Reading substitutions in a minibinder for phosphoglycolate phosphatase

An isoleucine sits on a helix of our target, a bacterial phosphoglycolate phosphatase, with hydrophobic side chains from two helices of a 68-residue minibinder gathered around it. No affinity experiment backs what follows: structures and outcomes alike are computed predictions.

The target sequence is: MKYKAVIFDLDGTLLDTIEDLADSMNRVLHDRGFPTHPTEAFRYFVGSGIAMLVSRALPLDKRNDTLAADCLEAFKREYNCNWNKKTKPYKGVSELLDALTAKHTKMAVLTNKPQHFAELCVREFLSNWKFAVILGQRDGFPIKPDPTGPREIARRLDIPSQEFLYLGDSDVDMITAIGANMLPVGAMWGFRSKKELLEAGAVKVIGWPTELLEFVD

The starting binder is: SYLEIFARFLGLNYEAAIENGYSNDEAYAISRRAFRRLAEFFLGRGLTDDDARRLRRFIRAIYRRYAQ

Predicted starting complex, target first:
């Protein structure tokens, strides 16, 4: 078998989290008298960590480090209470994870979402499948697109990087995969366009989760 | 090295753009943008003039192959 493992992004790849993220951030904005955003705008805010999500959501003329830090803490409090209201797996994800399990393909999660939220989401929405490693944002570790995370996963699983598929929905994922010498596969059902995925180095873009199975014995 | 890694994916990325309906010129522009961005991110201040020339040769060779 050429590919023995898959790394998955979480937000926009396995789980449709956009509404819960948007609702939490819009509540923080509303409470402070700032303009809120339509849910679709958050497709462009998510993916580079929650600090960047907060910064991108704030008005340009109001952005400063003190305000951003305050809004980040408020966002964490809101999301901690509201992370599981509308979040659900994308259609076709269960079929993909079932098929990979049946083929004994190793599965891991790599996300810029904080570690504890990543663990909560996997336990709540993806408990039927075994993920050998779940890595989110943690103190002392760089986030994507730094390749430290995927290299750690490869090391823990004792599988060479070249034997990994990396499925993600954003430019951050494609850059991360290539930096770690893993096959970058773009998920078109997520947050970013086909062109954005290709312009970040995707070598395949797929429209439905089970299309990934063409790379797996 | 990062250059060896990029070489593994350069042609595959160009072919992916072709498979997704982009013209040869569009696919070249897409792939050039992708790999310039990757080189800037991963090779940064350490990029030698020789490394930059090697990367440009890879992109041009791919373009010539598919622009015929």
């Amino acid at each position: 078998m050429k590919y023995k493992a898959v790394i998955f992004d979480l937000d926009g790849t396995l789980l449709d989290t956009i509404e819960d993220l948007a609702d939490s951030m819009n509540r923080v904005l509303h409470d402070r008298g700032f303009p809120t955003h339509p849910t679709e705008a958050f497709r462009y805010f998510v993916g580079s960590g929650i600090a960047m999500l907060v910064s991108r959501a704030l008005p340009l003329d109001k952005r400063n480090d003190t305000l951003a830090a305050d809004c980040l803490e408020a966002f964490k409090r809101e999301y901690n209470c509201n992370w599981n209201k509308k979040t659900k797996p994308y259609k076709g994800v269960s079929e993909l994870l079932d098929a990979l399990t049946a083929k004994h393909t190793k599965m891991a999660v790599l996300t810029n979402k904080p570690q504890h939220f990543a663990e909560l989401c996997v336990r709540e929405f993806l408990s039927n499948w075994k993920f050998a490693v779940i890595l989110g944002q943690r103190d002392g570790f760089p986030i994507k697109p730094d390749p430290t995370g995927p290299r750690e996963i490869a090391r823990r699983l004792d599988i060479p990087s070249q034997e990994f598929l990396y499925l993600g929905d954003s430019d951050v994922d494609m850059i991360t995969a290539i930096g770690a010498n893993m096959l970058p596969v773009g998920a078109m059902w997520g947050f970013r366009s086909k062109k954005e995925l290709l312009e970040a180095g995707a070598v395949k873009v797929i429209g439905w989760p089970t299309e990934l199975l063409e790379f797996v014995d | 090295s990062y250059l060896e890694i990029f070489a593994r994916f350069l042609g595959l990325n160009y072919e992916a753009a072709i498979e997704n309906g982009y013209s040869n010129d569009e696919a070249y522009a897409i792939s050039r943008r992708a790999f310039r961005r990757l080189a800037e991110f991963f090779l940064g201040r350490g990029l030698t003039d020789d490394d930059a020339r090697r990367l440009r040769r890879f992109i041009r060779a791919i373009y010539r192959r598919y622009a015929q």

That isoleucine is the target's I178, touched by binder residues I5, F6 and F9 from helix 1 and L38 from helix 2. To one side lie the target's P145, P147, D171 and I175. To the other, the target runs from K194 to V203, passing from helix into loop. Each round is compared with the parent sequence, meaning the best design so far. All substitutions are in the binder, and residues numbered above 68 belong to the target.

1. Is N13K predicted to be an improvement or a regression over the parent sequence? A large regression. In helix 1, N13 hydrogen-bonds to the backbone of target L198 and A202 and rests against G201. With lysine there, the binder has no reliable modelled position. A short amide can both donate and accept hydrogen bonds, and a long, charged lysine probably cannot reproduce that fit.

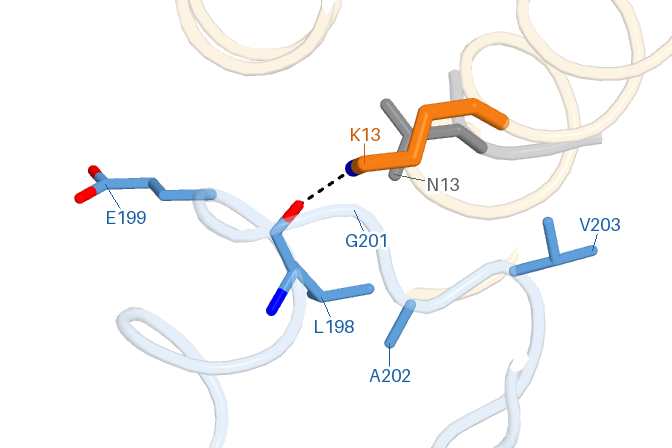
N13K is shown near target L198, G201 and A202, with the old side chain gray, the new one orange and target residues blue. Only one of the repeated predictions is pictured each time, with dashes for its possible hydrogen bonds; the text counts only contacts that most of the models share.

2. Should we expect F6W, L12Y and N13H, all in helix 1, to keep, gain or lose binding? They are likely to lose a great deal. H13 keeps the backbone bond to target L198 but not to A202, W6 only grazes I178, and binder Y2 lets go of R151 and G179. Y12 adds L183 to its contact with V203, apparently too little compensation. No single substitution can be blamed.

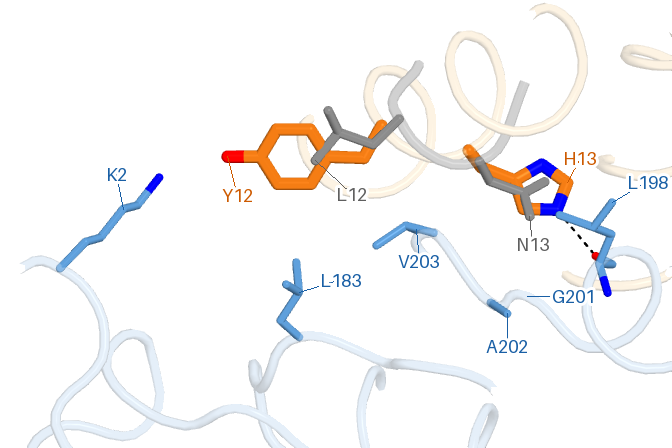
N13H and L12Y are shown with target L183, L198, G201, A202 and V203.

3. What happens to predicted affinity when F6M, N13E and A17L are introduced? It falls steeply. E13 still touches target G201 but forms neither backbone bond, as one might expect of a carboxylate with no hydrogen to donate. M6 has little of the phenylalanine's hold on I178. L17 reaches L198 better than alanine does, but those losses plausibly outweigh it.

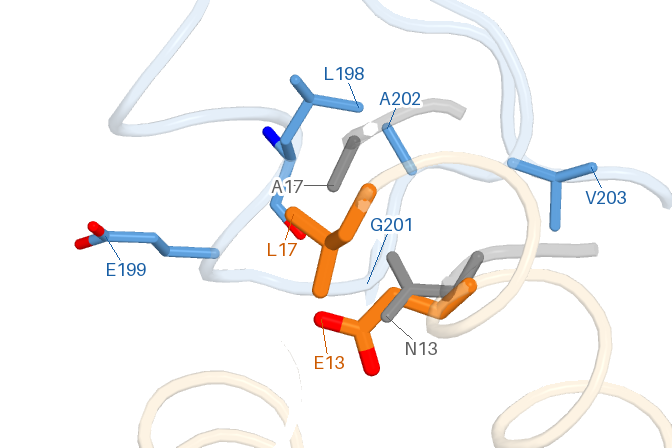
N13E and A17L are shown beside the target stretch from L198 to V203.

4. Does the variant with F9Q, A17G and Y22D lose predicted affinity? Yes, a large amount. Binder F9 spreads across target I178, N181, M182, L183, P184 and V203, whereas glutamine keeps only I178. In the loop after helix 1, D22 scarcely reaches L198, which the tyrosine covers. Glycine may also loosen the helix, so there are several possible causes.

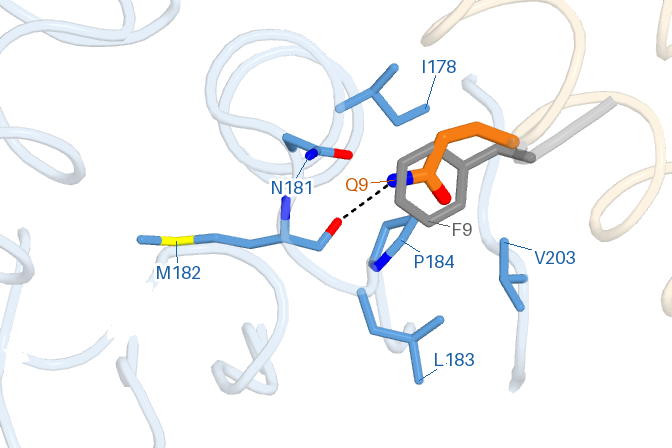
F9Q is shown with target I178, N181 to P184, and V203.

5. How is F9P expected to bind relative to the parent sequence? About equally well, though the parent stays. Proline also keeps only target I178, and binder Y2 and I5 lose contacts, while A34 gains a backbone hydrogen bond to E199. The contacts do not explain this tolerance, especially for a residue that usually disturbs helices. It warns us against blaming round 4 on the missing ring alone.

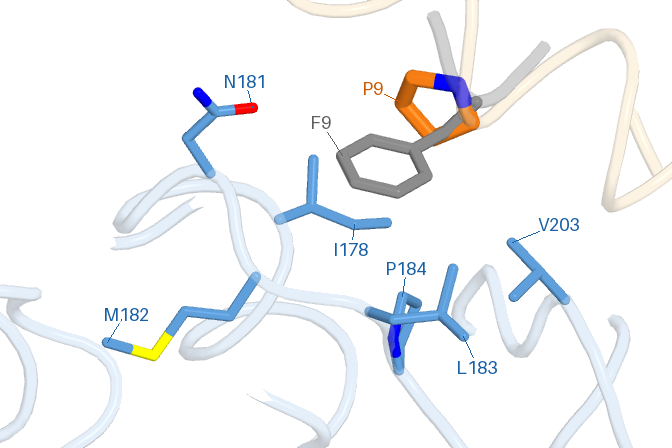
F9P is shown with target I178, N181 to P184, and V203.

6. Is the variant with N13T, F41Y and F42L predicted to bind more strongly? No, it appears to bind more weakly. T13 trades the asparagine's bonds for one to the backbone of target G201. In helix 2, Y41 adds a backbone bond to P145 and touches I175, but L42 gives up the phenylalanine's contacts with P147, I175 and G179. The changes at 13 and 42 are both reasonable suspects.

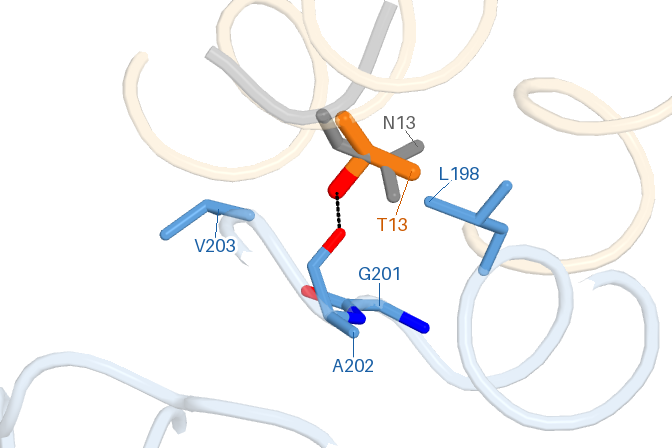
N13T is shown with target L198, G201, A202 and V203.

7. Is L12M a predicted improvement or a regression? Neither; it performs on par, and the parent sequence is retained. Methionine lies against target V203 just as leucine does. This contact seems to accept either aliphatic shape.

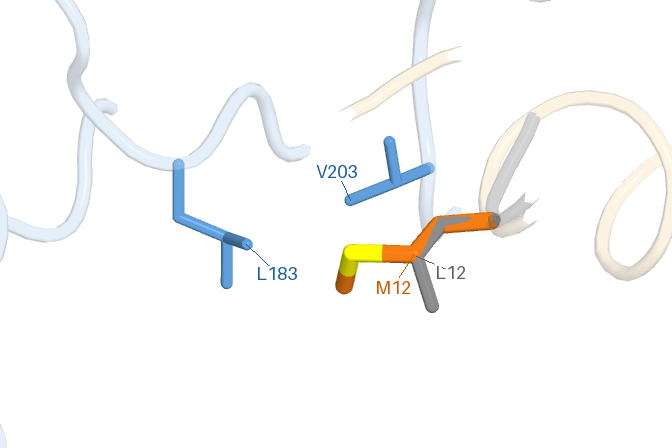
L12M is shown beside target L183 and V203.

8. Are L12R, R37K and F58N together expected to keep, gain or lose binding? They are likely to gain, and this variant becomes the parent sequence. R12 still leans on target V203, presumably through its hydrocarbon stem. In helix 2, K37 preserves the arginine's salt bridge to D171 and its contact with I175, and also reaches A200. Position 58, in helix 3, has no lasting target contact before or after. Binder A34 gains a backbone bond to E199, while R33 now sits near the like-charged K195. The credit belongs to the set.

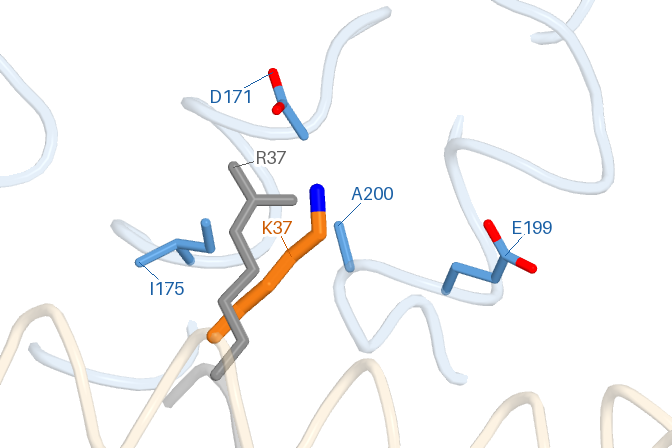
R37K is shown with target D171, I175, E199 and A200.

9. What does A17W do to predicted affinity? It lowers it sharply. Alanine only brushes target L198, while tryptophan presses against L198 and E199 and hydrogen-bonds to the L198 backbone. But binder N13 loses its own bond to that backbone, and E19 loses a salt bridge to K204. The bulky ring may be displacing better interactions than it supplies.

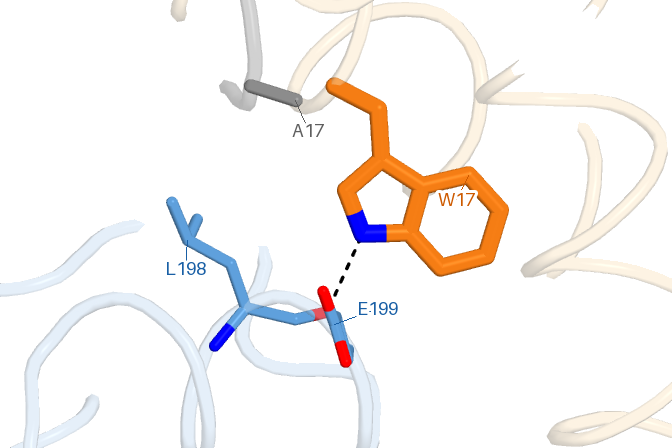
A17W is shown with target L198 and E199.

10. Does the variant with E19V, K37V and F42Y lose predicted affinity? Yes, affinity is lost. V19 has no steady target contact where glutamate pairs with K204, and V37 keeps I175 but cannot pair with D171. Y42 retains the ring's packing and adds backbone bonds to P145 and I175. The lost charge pairs are a plausible cause, though neither is tested alone.

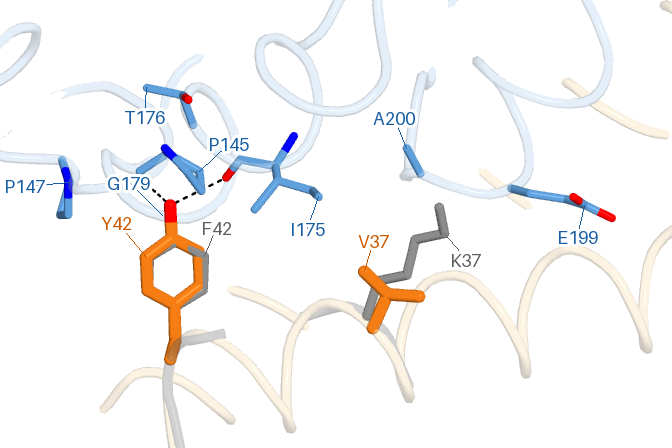
F42Y and K37V are shown with target P145, P147, I175, G179 and A200.

11. What binding outcome is expected for N13Y, N20Y and F42K? Likely severe impairment, with no dependable placement on the target. The substitutions remove the amide that bonds to target L198 and A202, alter the residue beside K194, and put a charge where a ring meets P147 and I175. Any of these could contribute, and there are no trustworthy new contacts to inspect.

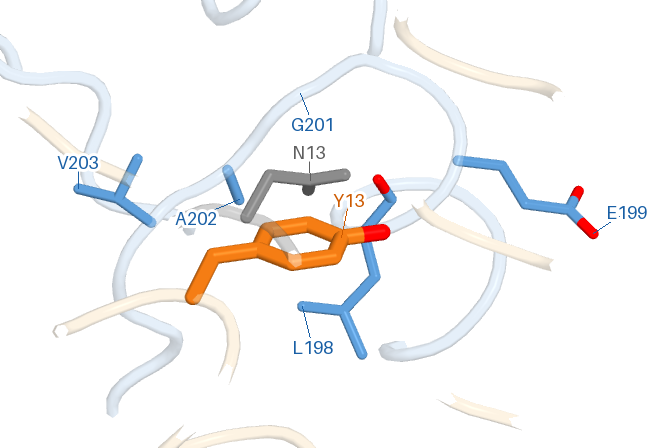
N13Y, laid onto the earlier design's pose, is shown beside target L198 to V203.

12. Is R33K predicted to bind the target more strongly? Yes, it appears to, and it becomes the parent sequence. In helix 2, arginine forms a salt bridge with target E199 but also comes close to the positive K195. Lysine keeps the bridge and the packing on E199 without that close approach, so relief of repulsion is the likely reason. The gain comes even though binder E19 loses its bridge to K204, suggesting that pair is dispensable.

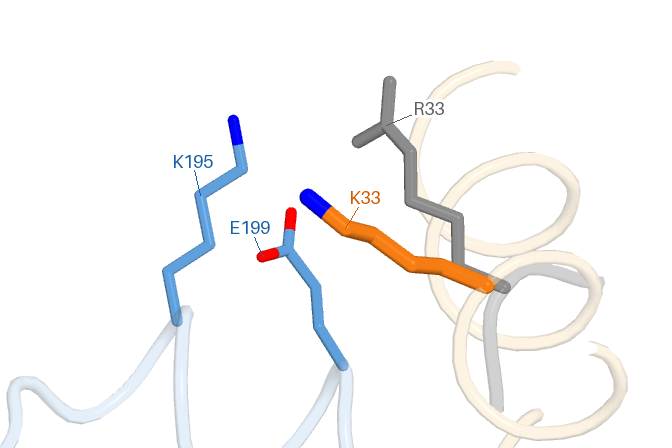
R33K is shown with target K195 and E199.

13. Do Y2N, Y22D and A34P make a predicted improvement or a regression? A large regression, leaving the binder without a credible bound position. In the parent sequence, Y2 hydrogen-bonds to target R151, Y22 lies on K195 and L198, and the A34 backbone bonds to E199. Both rings are removed, and proline, lacking a backbone NH, may distort helix 2. Their effects cannot be separated.

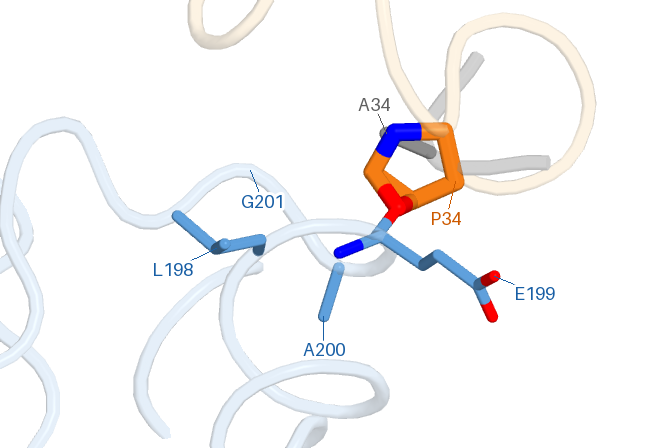
A34P is shown with target L198, E199, A200 and G201.

14. Would you expect A17R, F41D and F42L to keep, gain or lose binding? They are likely to lose heavily, and the complex cannot be modelled with confidence. The parent's F41 lies on target P145 and D146, and F42 on P147 and G179. Aspartate could be repelled by D146, leucine may fall short as in round 6, and arginine may crowd L198. These remain conjectures.

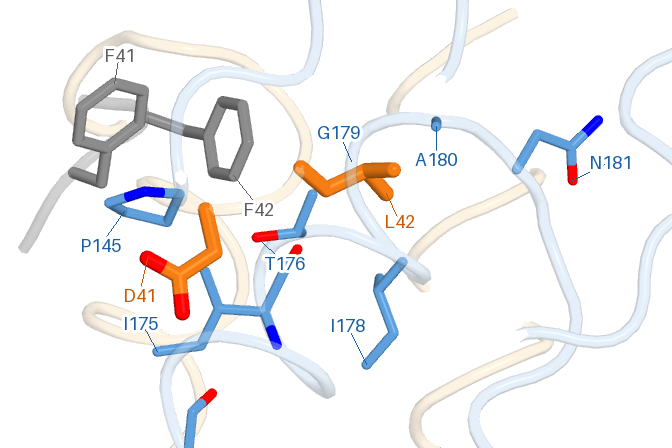
F41D and F42L, laid onto the earlier design's pose, are shown with target P145, D171, I175, I178 and G179.

15. What happens to predicted affinity with F41L alone? It falls. Leucine keeps target P145 but loses D146, and binder K37 loses its salt bridge to D171, although I5, F9 and A34 pick up hydrophobic contacts. The cost may therefore be indirect, arising at the charge pair one helical turn away.

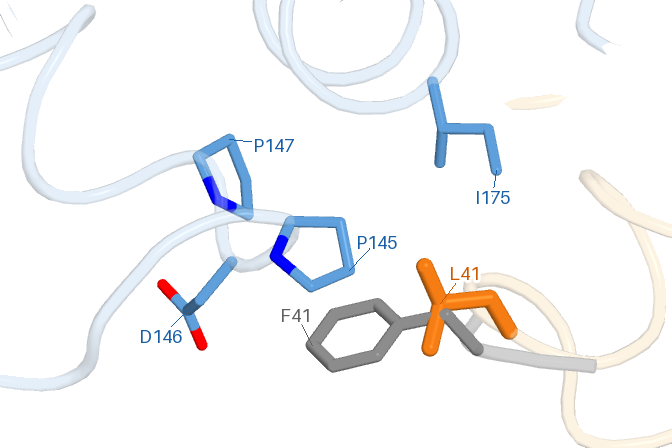
F41L is shown with target P145, D146, P147 and I175.

16. Does the variant with I5V, F41Y and F42M lose predicted affinity? Yes, by a wide margin. V5 touches target N181 as isoleucine does. Y41 keeps P145 but exchanges D146 for I175, M42 keeps G179 but loses P147, and binder K37 no longer packs against D171. Poorer fit along this part of helix 2 is a plausible explanation for the combined result.

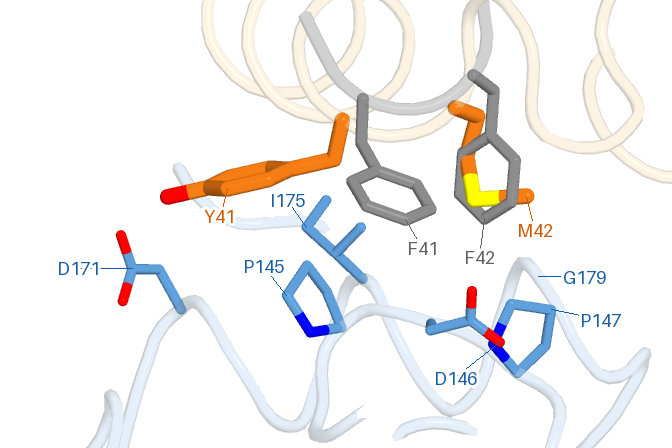
F41Y and F42M are shown with target P145, D146, P147, D171, I175 and G179.

17. How is F41N expected to compare with the parent sequence? It is likely comparable, and the parent is kept. Asparagine leaves both target P145 and D146 and touches I175 instead, while the neighbouring K37 keeps its salt bridge. The ring's own contacts thus seem replaceable, which fits an indirect cost for leucine.

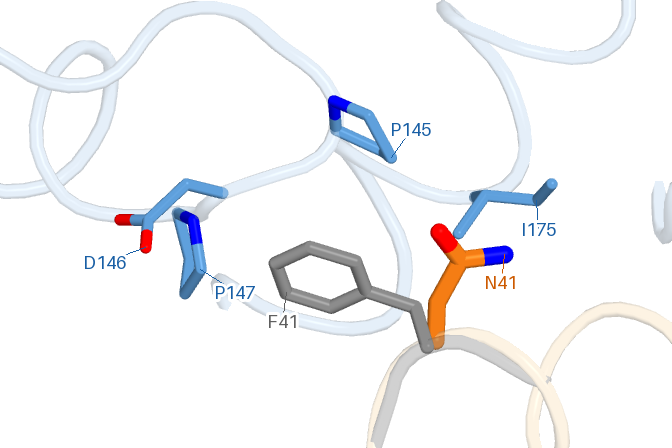
F41N is shown with target P145, D146, P147 and I175.

18. Is F41W predicted to bind more strongly? No, it appears to bind more weakly. Tryptophan keeps target P145 and swaps D146 for I175, with the K37 bridge intact. Since asparagine gives up D146 without penalty, the contacts do not explain this loss, though the larger ring may fit awkwardly.

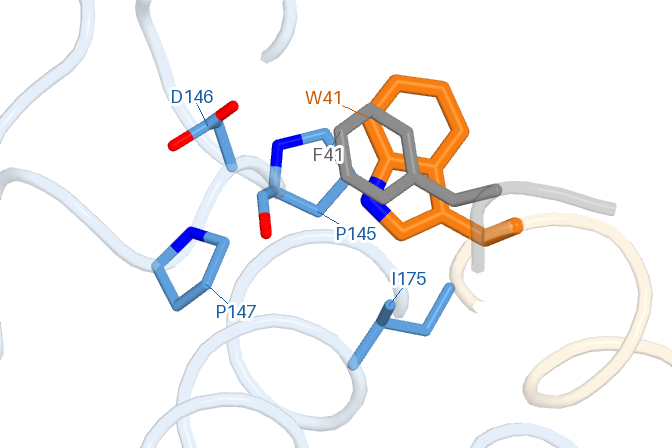
F41W is shown with target P145, D146, P147 and I175.

The best design is the parent sequence from round 12, carrying L12R, R33K, R37K and F58N. Its interface is modelled with confidence, and it is predicted to bind far better than the start.

Its sequence is: SYLEIFARFLGRNYEAAIENGYSNDEAYAISRKAFRKLAEFFLGRGLTDDDARRLRRNIRAIYRRYAQ

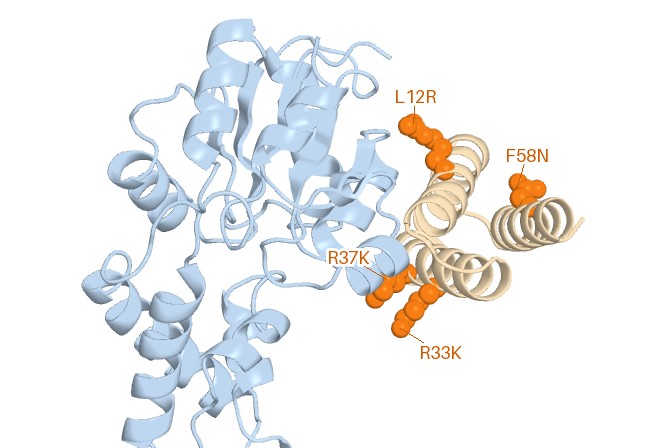
The whole final complex is shown with the target pale blue, the binder pale orange and side chains that differ from the start as orange spheres.

What, then, does this target want from a binder? The predictions favor asparagine at binder position 13, bonding to the backbone of target L198 and A202; every variant that replaces it does worse, though only lysine is tried alone. They favor lysine at 33, pairing with E199 while avoiding K195, and a positive side chain at 37 for D171, with lysine again in the best design.

Around these polar contacts, the predictions support keeping binder F6 and L38 on target I178, F42 on P147 and G179, Y2 by R151 and Y22 over L198. That evidence is weaker, since L38 is never varied and the others change only in combination. Position 12 accepts leucine, methionine or arginine against V203, and F9 matters less than its broad footprint suggests. Position 41 is best left as phenylalanine or asparagine, since leucine and tryptophan both lower predicted binding. Avoid a bulky ring at 17, a positive charge crowding K195, and any new contact bought at the expense of N13's hydrogen bonds or the salt bridge to D171.